User: What is the target, and where does the nanobody sit on it?

Target sequence: MRYMGGCHCGNIEIEIDGELTAALSCNCSICSKKGALLWAVPHDRLKVRAVEEPARYLFNNHVIVHRFCAKCGMHPYGEDAAEQPGRSAYVNIRCLEEVDLASVPRVEFDGRSIL

Starting nanobody: QVQLVESGGGSVQAGGSLRLSCAASGRTSIPFNMAWFRQAPGKERENVAVIRLFDGSTYYAESVKGRFTISRDNAKNTVYLQMNSLKPEDTAVYYCAAMLSPFGTITGEDAYDYWGQGTQVTVSS

Here is the predicted structure of the unmutated complex.
Amino acid sequence: MRYMGGCHCGNIEIEIDGELTAALSCNCSICSKKGALLWAVPHDRLKVRAVEEPARYLFNNHVIVHRFCAKCGMHPYGEDAAEQPGRSAYVNIRCLEEVDLASVPRVEFDGRSIL
Amino acid sequence: QVQLVESGGGSVQAGGSLRLSCAASGRTSIPFNMAWFRQAPGKERENVAVIRLFDGSTYYAESVKGRFTISRDNAKNTVYLQMNSLKPEDTAVYYCAAMLSPFGTITGEDAYDYWGQGTQVTVSS
Repeated sequence: MRYMGGCHCGNIEIEIDGELTAALSCNCSICSKKGALLWAVPHDRLKVRAVEEPARYLFNNHVIVHRFCAKCGMHPYGEDAAEQPGRSAYVNIRCLEEVDLASVPRVEFDGRSIL
Repeated sequence: QVQLVESGGGSVQAGGSLRLSCAASGRTSIPFNMAWFRQAPGKERENVAVIRLFDGSTYYAESVKGRFTISRDNAKNTVYLQMNSLKPEDTAVYYCAAMLSPFGTITGEDAYDYWGQGTQVTVSS
């Protein structure tokens, strides 16, 4: 199934091919502040188009790059910092069109304790 | 704590098949990814296949794509590696590994928190 989404202002558009069966709810310091519901996918399933390159933020050993729109502040996705085979993307499903968030089961991840 | 026990290794002639199993036990949290790695004599350990337990999606190293299949038994805490069309260069110790975090490069051994002791696979020409 193909999903479309992006930030609020139209700068960042994303397209994902896959089946959305559950979302990750992480309690780590950044996820708790942005309220993201994450869908981890192989990076090649995510296509990103942007007028201006998505801004980046890294913390905590710089393993994950958090991508956001510098104009409107929305965080459509994140990605593994390492560009190697098996790279993952982490899609914020709140930024996807036509997704009924209440119908998506949530899996809790204790990022505060583990990360 | 997670304990991983591999089984199913052995000797086989080139062109043959083997199925490896990895049983997970004794854990308090479910890993997000399970993987098979292998180490041939004198070589560095390399990723062979990964399954994301979250959605069942898979990754395969190019050297095994089309020949190996990683799968899971949803009723048991067991992950399998079906190895078909085996070649002498597939000879190695095969390790099962578990990644507790959903974040990180799934082919990198540093992302994996728990490892089995390994099972020997030998492929004769």

Advisor: The target is a GFA family protein from Pseudomonadota. Its site combines a largely hydrophobic surface, including Leu24, Leu38, Ile64, Tyr90, Val107 and Phe109, with a loop containing Gln84, Pro85 and Gly86. The nanobody reaches it through Phe32 in CDR1, Arg52, Phe54 and Tyr59 in CDR2, and residues 101 to 107 in CDR3. Numbering is sequential along each chain, with no antibody scheme. All structures and binding outcomes here are computed predictions, not measurements.

User: With the starting design as the template, would F103I bind better or worse?

Advisor: Worse, the prediction says. The binder's Phe103 nestles among the target's Leu38, Ile64, Tyr90, Phe109 and Leu115. The variant has no reliable pose, but a smaller, branched isoleucine plausibly fills that pocket less well.

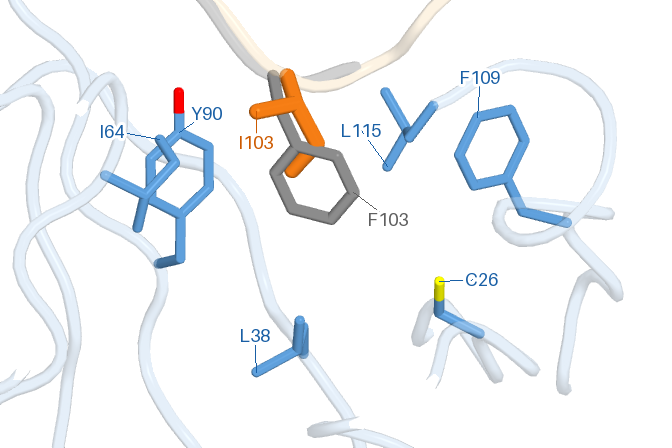
F103I, with the old side chain gray, the new one orange, and target residues including Leu38, Ile64 and Tyr90 blue. Dashes in these pictures mark polar contacts in a single prediction; some don't hold up in repeat predictions, and the text doesn't count them.

User: Is binding impaired by F54L/S101F?

Advisor: Yes, it is predicted to be impaired. In the template, Phe54 covers the target's Ala22, Ala23, Leu24 and Val107, and Ser101 meets its Phe109. The variant cannot be placed confidently, so lost coverage at 54 and crowding at 101 remain only possibilities.

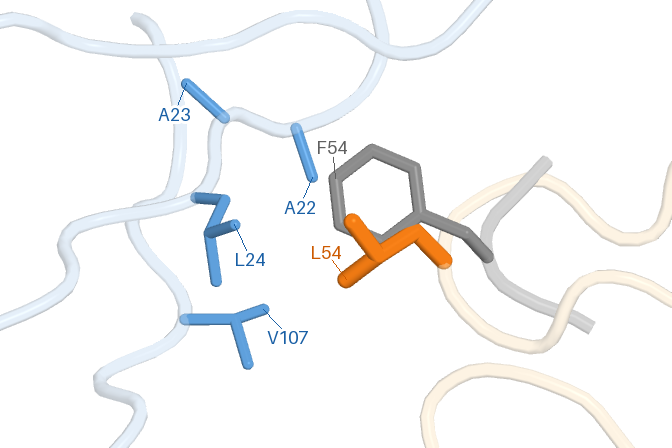
F54L beside the target's Ala22, Ala23, Leu24 and Val107.

User: Would T105P/G108S make binding weaker or stronger?

Advisor: Stronger, most likely, and this becomes the template. Pro105 keeps threonine's contact with the target's Gln84, which Ser108 now grazes. The binder's Gly104 also gains a backbone hydrogen bond to the target's Asp80. Proline may steady CDR3 in a suitable shape, though neither mutation is tested alone.

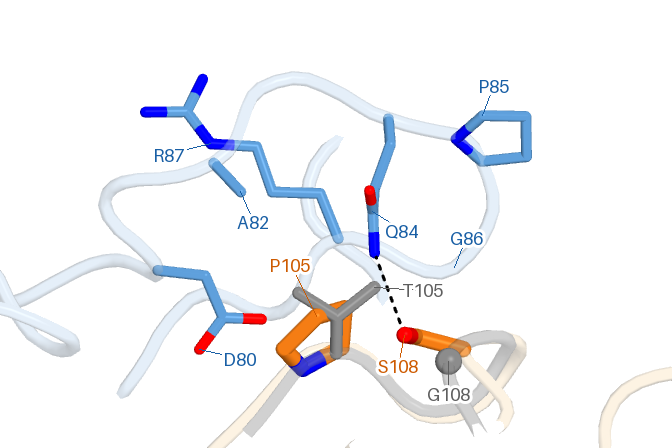
T105P/G108S near the target's Asp80, Gln84 and Pro85.

User: Would R52K/T107S bind better or worse than this template?

Advisor: Worse, as modelled. Lys52 still hydrogen-bonds to the target's Ser88, and Ser107 to its Pro85 backbone, but threonine's packing against that proline disappears. The binder's Phe54 also trades the target's Ala40 for Ala23. Threonine's methyl or arginine's broad, flat tip may supply a fit that hydrogen bonding alone does not.

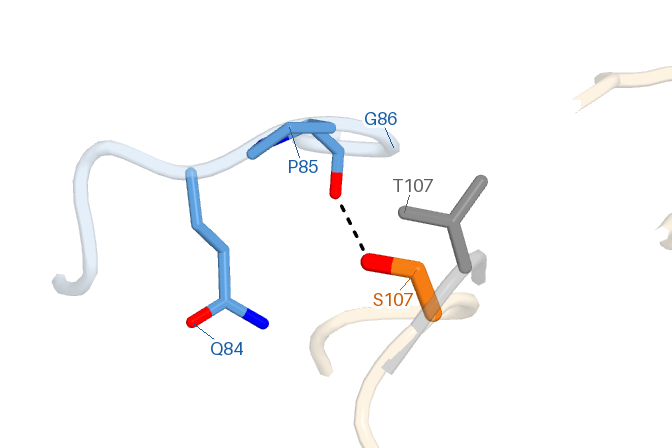
T107S beside the target's Gln84, Pro85 and Gly86.

User: Does G104K/I106F impair binding?

Advisor: Yes, the predicted loss is large. The template's Gly104 backbone hydrogen-bonds to the target's Asp80 and Tyr90, while Ile106 rests against the target's Gly86. No dependable pose emerges for the variant. Such a close backbone approach may leave no room for lysine, though the added ring could also interfere.

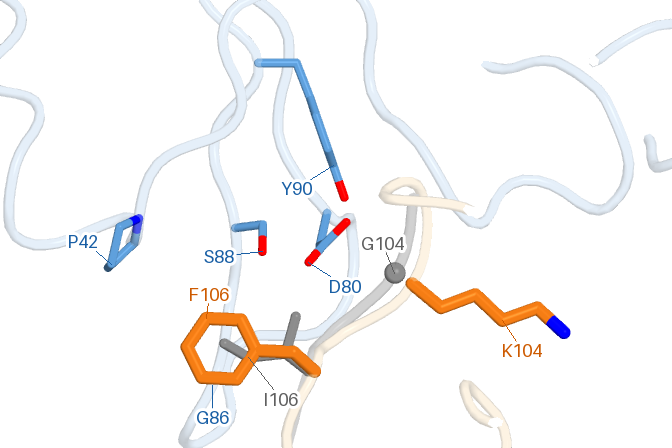
G104K/I106F with the target's Asp80, Gly86, Ser88 and Tyr90.

User: Is binding weaker or stronger with A111L?

Advisor: Stronger is the prediction, so Leu111 joins the template. Neither alanine nor leucine here touches the target steadily. Elsewhere, the binder's Arg52 gains the target's Pro42, and its Phe54 exchanges the target's Ala40 for Ala23 and Trp39. An indirect effect on loop shape is possible, but the contacts do not settle the cause.

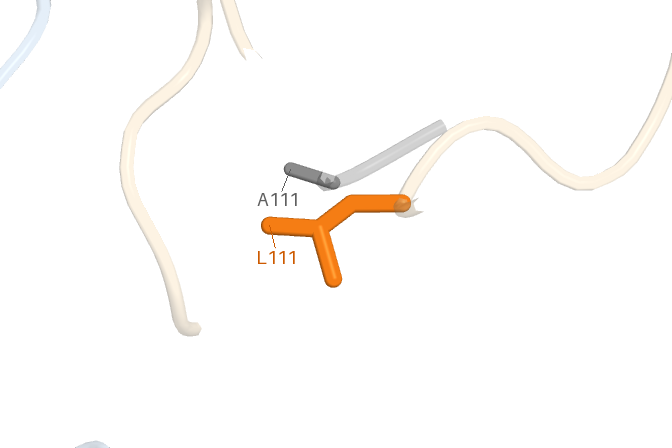
A111L, with no target residue near enough to draw.

User: Would R52N/T107I bind better or worse?

Advisor: Far worse, by prediction, and its placement is uncertain. The template's Arg52 touches the target's Pro42 and hydrogen-bonds to Ser88, while its Thr107 bonds to the target's Pro85 backbone. Asparagine may be too short to reach, and isoleucine lacks a hydroxyl, so both polar links are at risk.

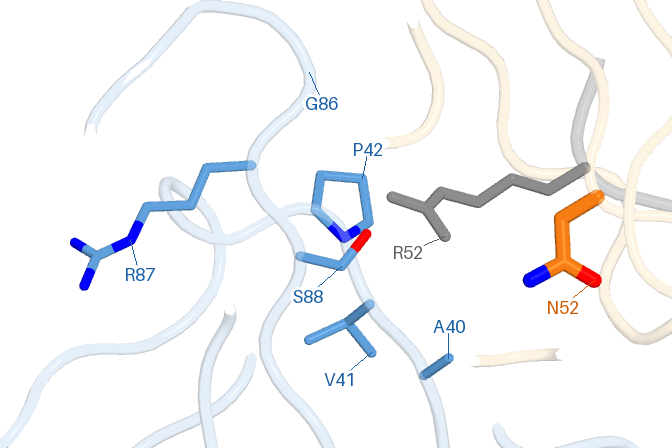
R52N near the target's Ala40, Pro42 and Ser88.

User: Is binding impaired by Y59E?

Advisor: No, predicted binding is about the same, and the template keeps Tyr59. Its contact with the target's Pro85 gives way to a hydrogen bond from glutamate to the target's Gly86 backbone. One interaction seems to compensate for the other.

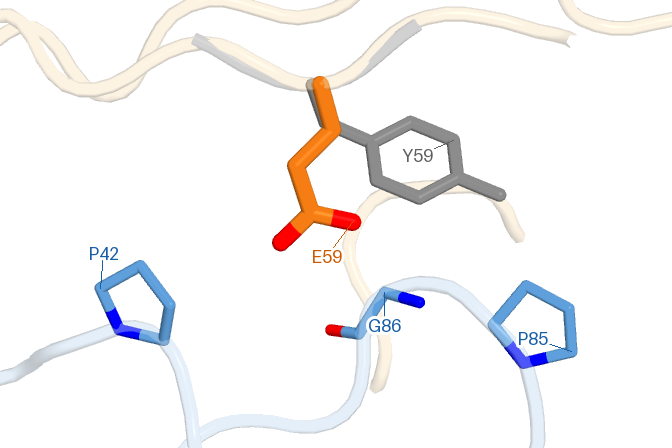
Y59E beside the target's Pro42, Pro85 and Gly86.

User: Would Y59S/P102T make binding weaker or stronger?

Advisor: Much weaker, most likely, with no trustworthy modelled pose. The template's Tyr59 contacts the target's Pro85, and its Pro102 lies against the target's Leu24 and Phe109. Since position 59 tolerates glutamate, suspicion falls on losing the rigid, nonpolar proline, although serine at 59 is not tested alone.

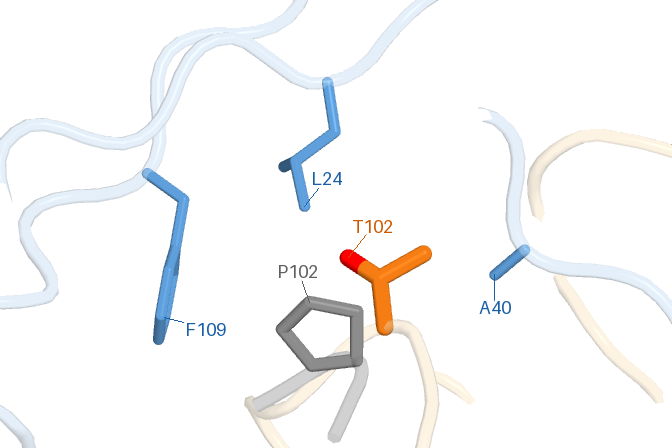
P102T laid onto the template's pose, near the target's Leu24, Ala40 and Phe109.

User: Does P102F/P105I bind better or worse than the template?

Advisor: It is expected to bind far worse. The binder's Pro102 fits against the target's Leu24 and Phe109, and its Pro105 against Asp80 and Gln84 of the target. The new contacts cannot be read reliably, but replacing both prolines adds bulk and may loosen CDR3.

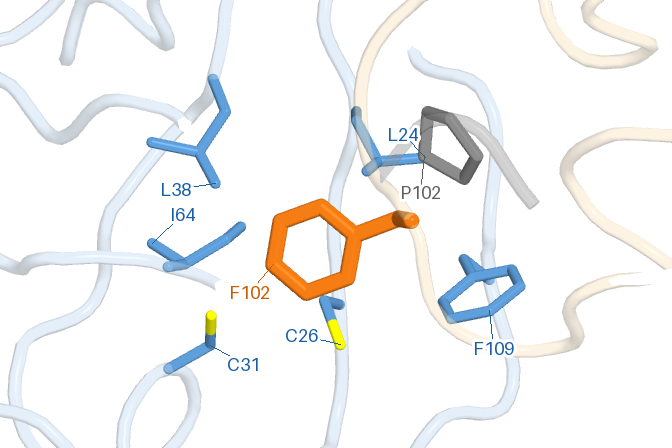
P102F among target residues including Leu24, Leu38 and Phe109.

User: Does F32Q/L100R impair binding?

Advisor: Not at all; predicted binding is greatly enhanced, making this the template. Phe32 touches the target's Leu24, Val107 and Phe109, whereas Gln32 keeps only Phe109. Leu100 merely brushes Phe109, whereas Arg100 lies against the target's Ile114, perhaps thanks to its longer reach.

The interface shifts elsewhere too. The binder's Arg52 and Phe54 gain the target's Ala40, and its Thr107 gains Gly86. Its Arg52, Tyr59 and Ser101 lose their packing with the target's Pro42, Pro85 and Phe109, respectively. The gain may reflect better overall seating, and neither mutation can take sole credit.

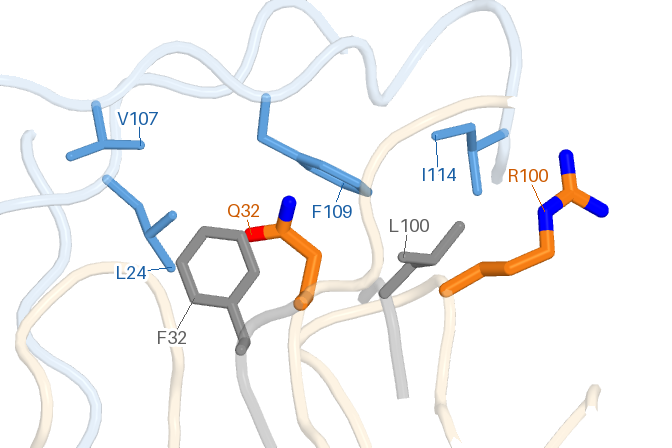
F32Q/L100R with the target's Leu24, Val107, Phe109 and Ile114.

User: Is binding weaker or stronger with P102M/F103Y?

Advisor: Weaker, the prediction suggests. Met102 retains the target's Leu24 and Phe109 and adds Leu38 and Tyr90, while Tyr103 stays in the pocket but loses Phe109. Extra contacts need not help: methionine sacrifices proline's rigidity, and tyrosine's hydroxyl may suit these hydrophobic surroundings poorly.

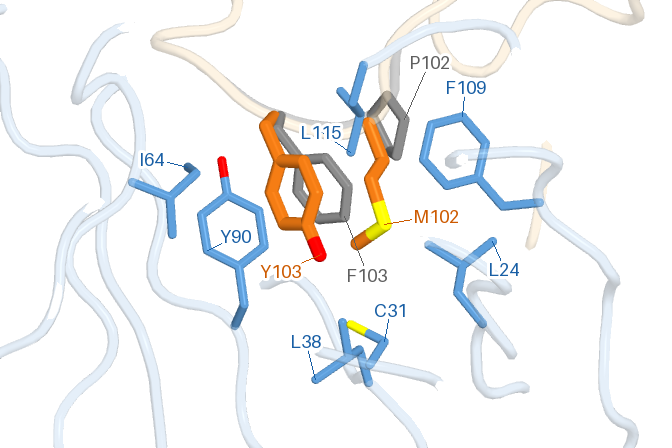
P102M/F103Y among target residues including Leu38, Tyr90 and Phe109.

User: Would F54L/P105L bind better or worse?

Advisor: Far worse, as computed, without a convincing pose. The template's Phe54 spans the target's Ala22, Ala23, Leu24, Ala40 and Val107, and its Pro105 meets the target's Asp80 and Gln84. Leucine offers neither a flat ring nor a constrained backbone, and either loss could matter.

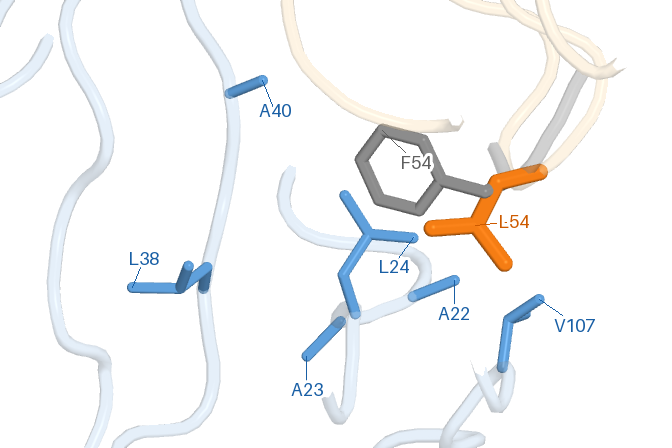
F54L laid onto the template's pose, near the target's Ala22, Leu24, Ala40 and Val107.

User: Is binding impaired by S101G?

Advisor: Yes, it is predicted to suffer. Serine and glycine both only skim the target's Phe109 and Leu115. The binder even gains a hydrogen bond from Arg100 to the target's Ile114 backbone, and packing from Thr107 onto the target's Pro85. Contacts do not explain the loss; glycine may make CDR3 too flexible.

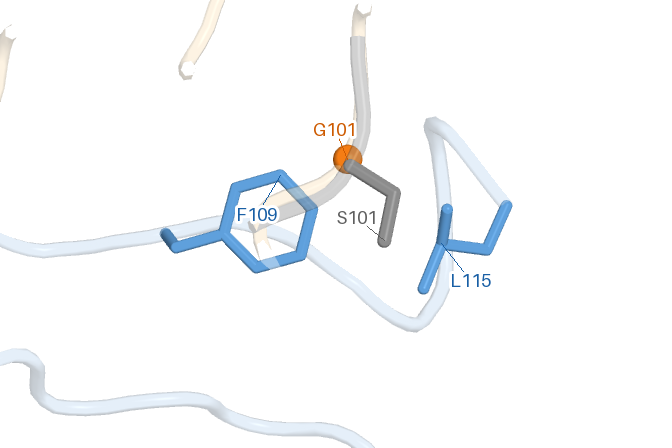
S101G beside the target's Phe109 and Leu115.

User: Would S101T/F103I make binding weaker or stronger?

Advisor: Much weaker is the expectation. Thr101 sits more snugly against the target's Phe109 and Leu115, but Ile103 loses those residues and Leu38 while picking up Leu24. The binder also loses hydrogen bonds from Gly104 and Ile106 to the target's Asp80 and Gly86, despite new contacts at its own Tyr59 and Pro105. As in the step with F103I alone, isoleucine seems a poor substitute for the ring.

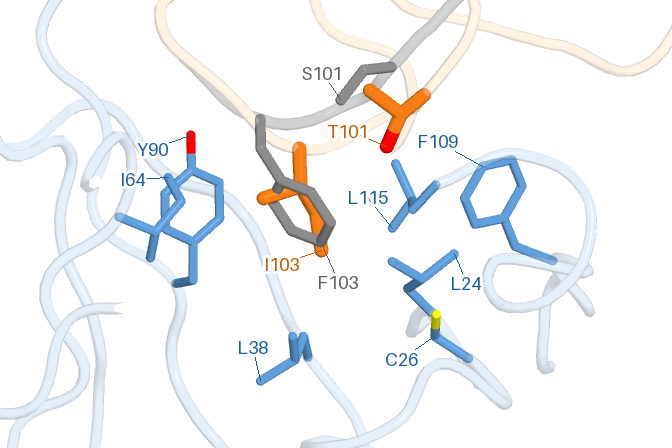
S101T/F103I among target residues including Leu24, Leu38, Phe109 and Leu115.

User: Does R100L/P105F bind better or worse?

Advisor: Far worse, according to the prediction. Leu100 only grazes the target's Phe109 and Ile114, giving up arginine's firmer Ile114 contact. Phe105 keeps the target's Asp80 and Gln84 and adds Ala82 and Arg87. That wider coverage apparently cannot offset losing arginine's reach, proline's stiffness, or both.

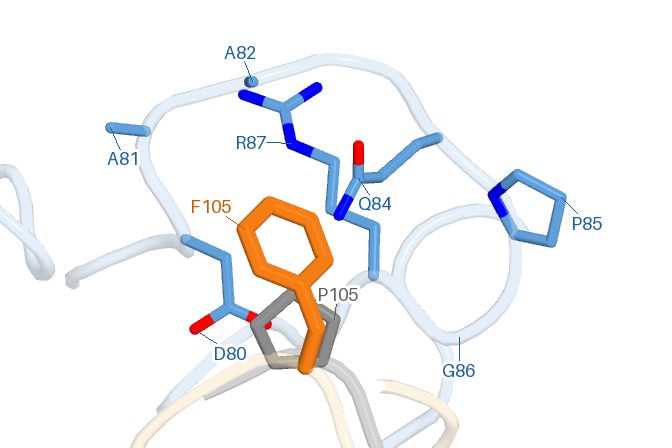
P105F beside the target's Asp80, Ala82, Gln84 and Arg87.

User: Does Q32Y/R100L impair binding?

Advisor: Yes, predicted binding falls sharply. Tyr32 extends beyond the target's Phe109 to Leu24 and Val107, as phenylalanine does, while Leu100 loses the target's Ile114. The binder's Phe54 and Asp55 gain hydrogen bonds to the target's Thr21 and Trp39, but the Ala40 and Gly86 contacts that come with F32Q/L100R vanish. This step appears largely to undo that seating.

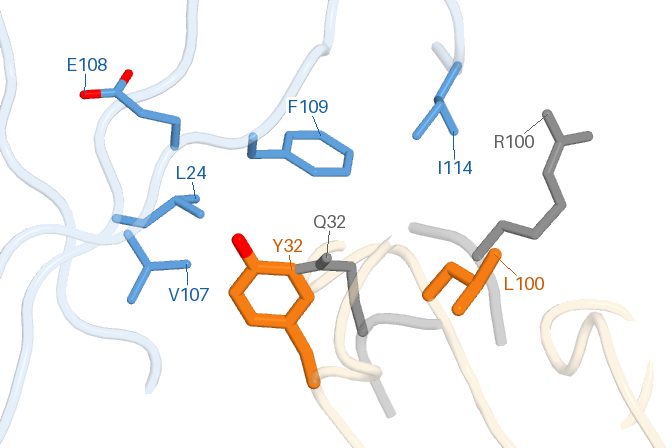
Q32Y/R100L with the target's Leu24, Val107, Phe109 and Ile114.

User: Which design is best overall?

Advisor: The one carrying F32Q/L100R/T105P/G108S/A111L. It is predicted to bind far better than the start, with a confidently modelled interface.

Final sequence: QVQLVESGGGSVQAGGSLRLSCAASGRTSIPQNMAWFRQAPGKERENVAVIRLFDGSTYYAESVKGRFTISRDNAKNTVYLQMNSLKPEDTAVYYCAAMRSPFGPITSEDLYDYWGQGTQVTVSS

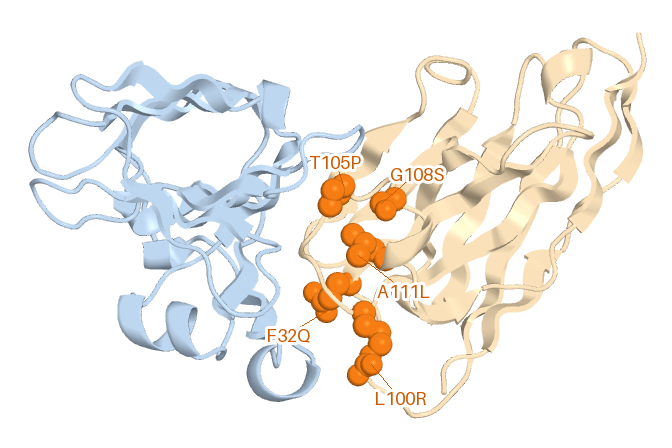
The final complex, with the target pale blue, the binder pale orange and side chains that differ from the start as orange spheres.

User: What does this target want from a binder?

Advisor: The predictions favor phenylalanine at binder position 103, in the pocket formed by the target's Leu38, Ile64, Tyr90, Phe109 and Leu115, and probably at 54, over the patch around the target's Leu24. They favor a compact, constrained CDR3 with Ser101, Pro102, Gly104 and Pro105. Hydrogen bonds run from the binder's Gly104 backbone to the target's Asp80 and Tyr90, and from its Arg52, Ile106 and Thr107 to the target's Ser88, Gly86 and Pro85, respectively.

Polar Gln32 and long Arg100 are favored as a pair, as are Pro105 and Ser108. Leu111 helps without steady contact, and position 59 accepts tyrosine or glutamate.

The predictions argue against isoleucine at 103 and glycine at 101, each tested alone. Paired mutations also caution against replacing the prolines, enlarging 104 and 106, shortening the arginines, or giving up Phe54 or Thr107. Added contacts alone are a poor guide here; pocket fit and loop shape appear to matter more.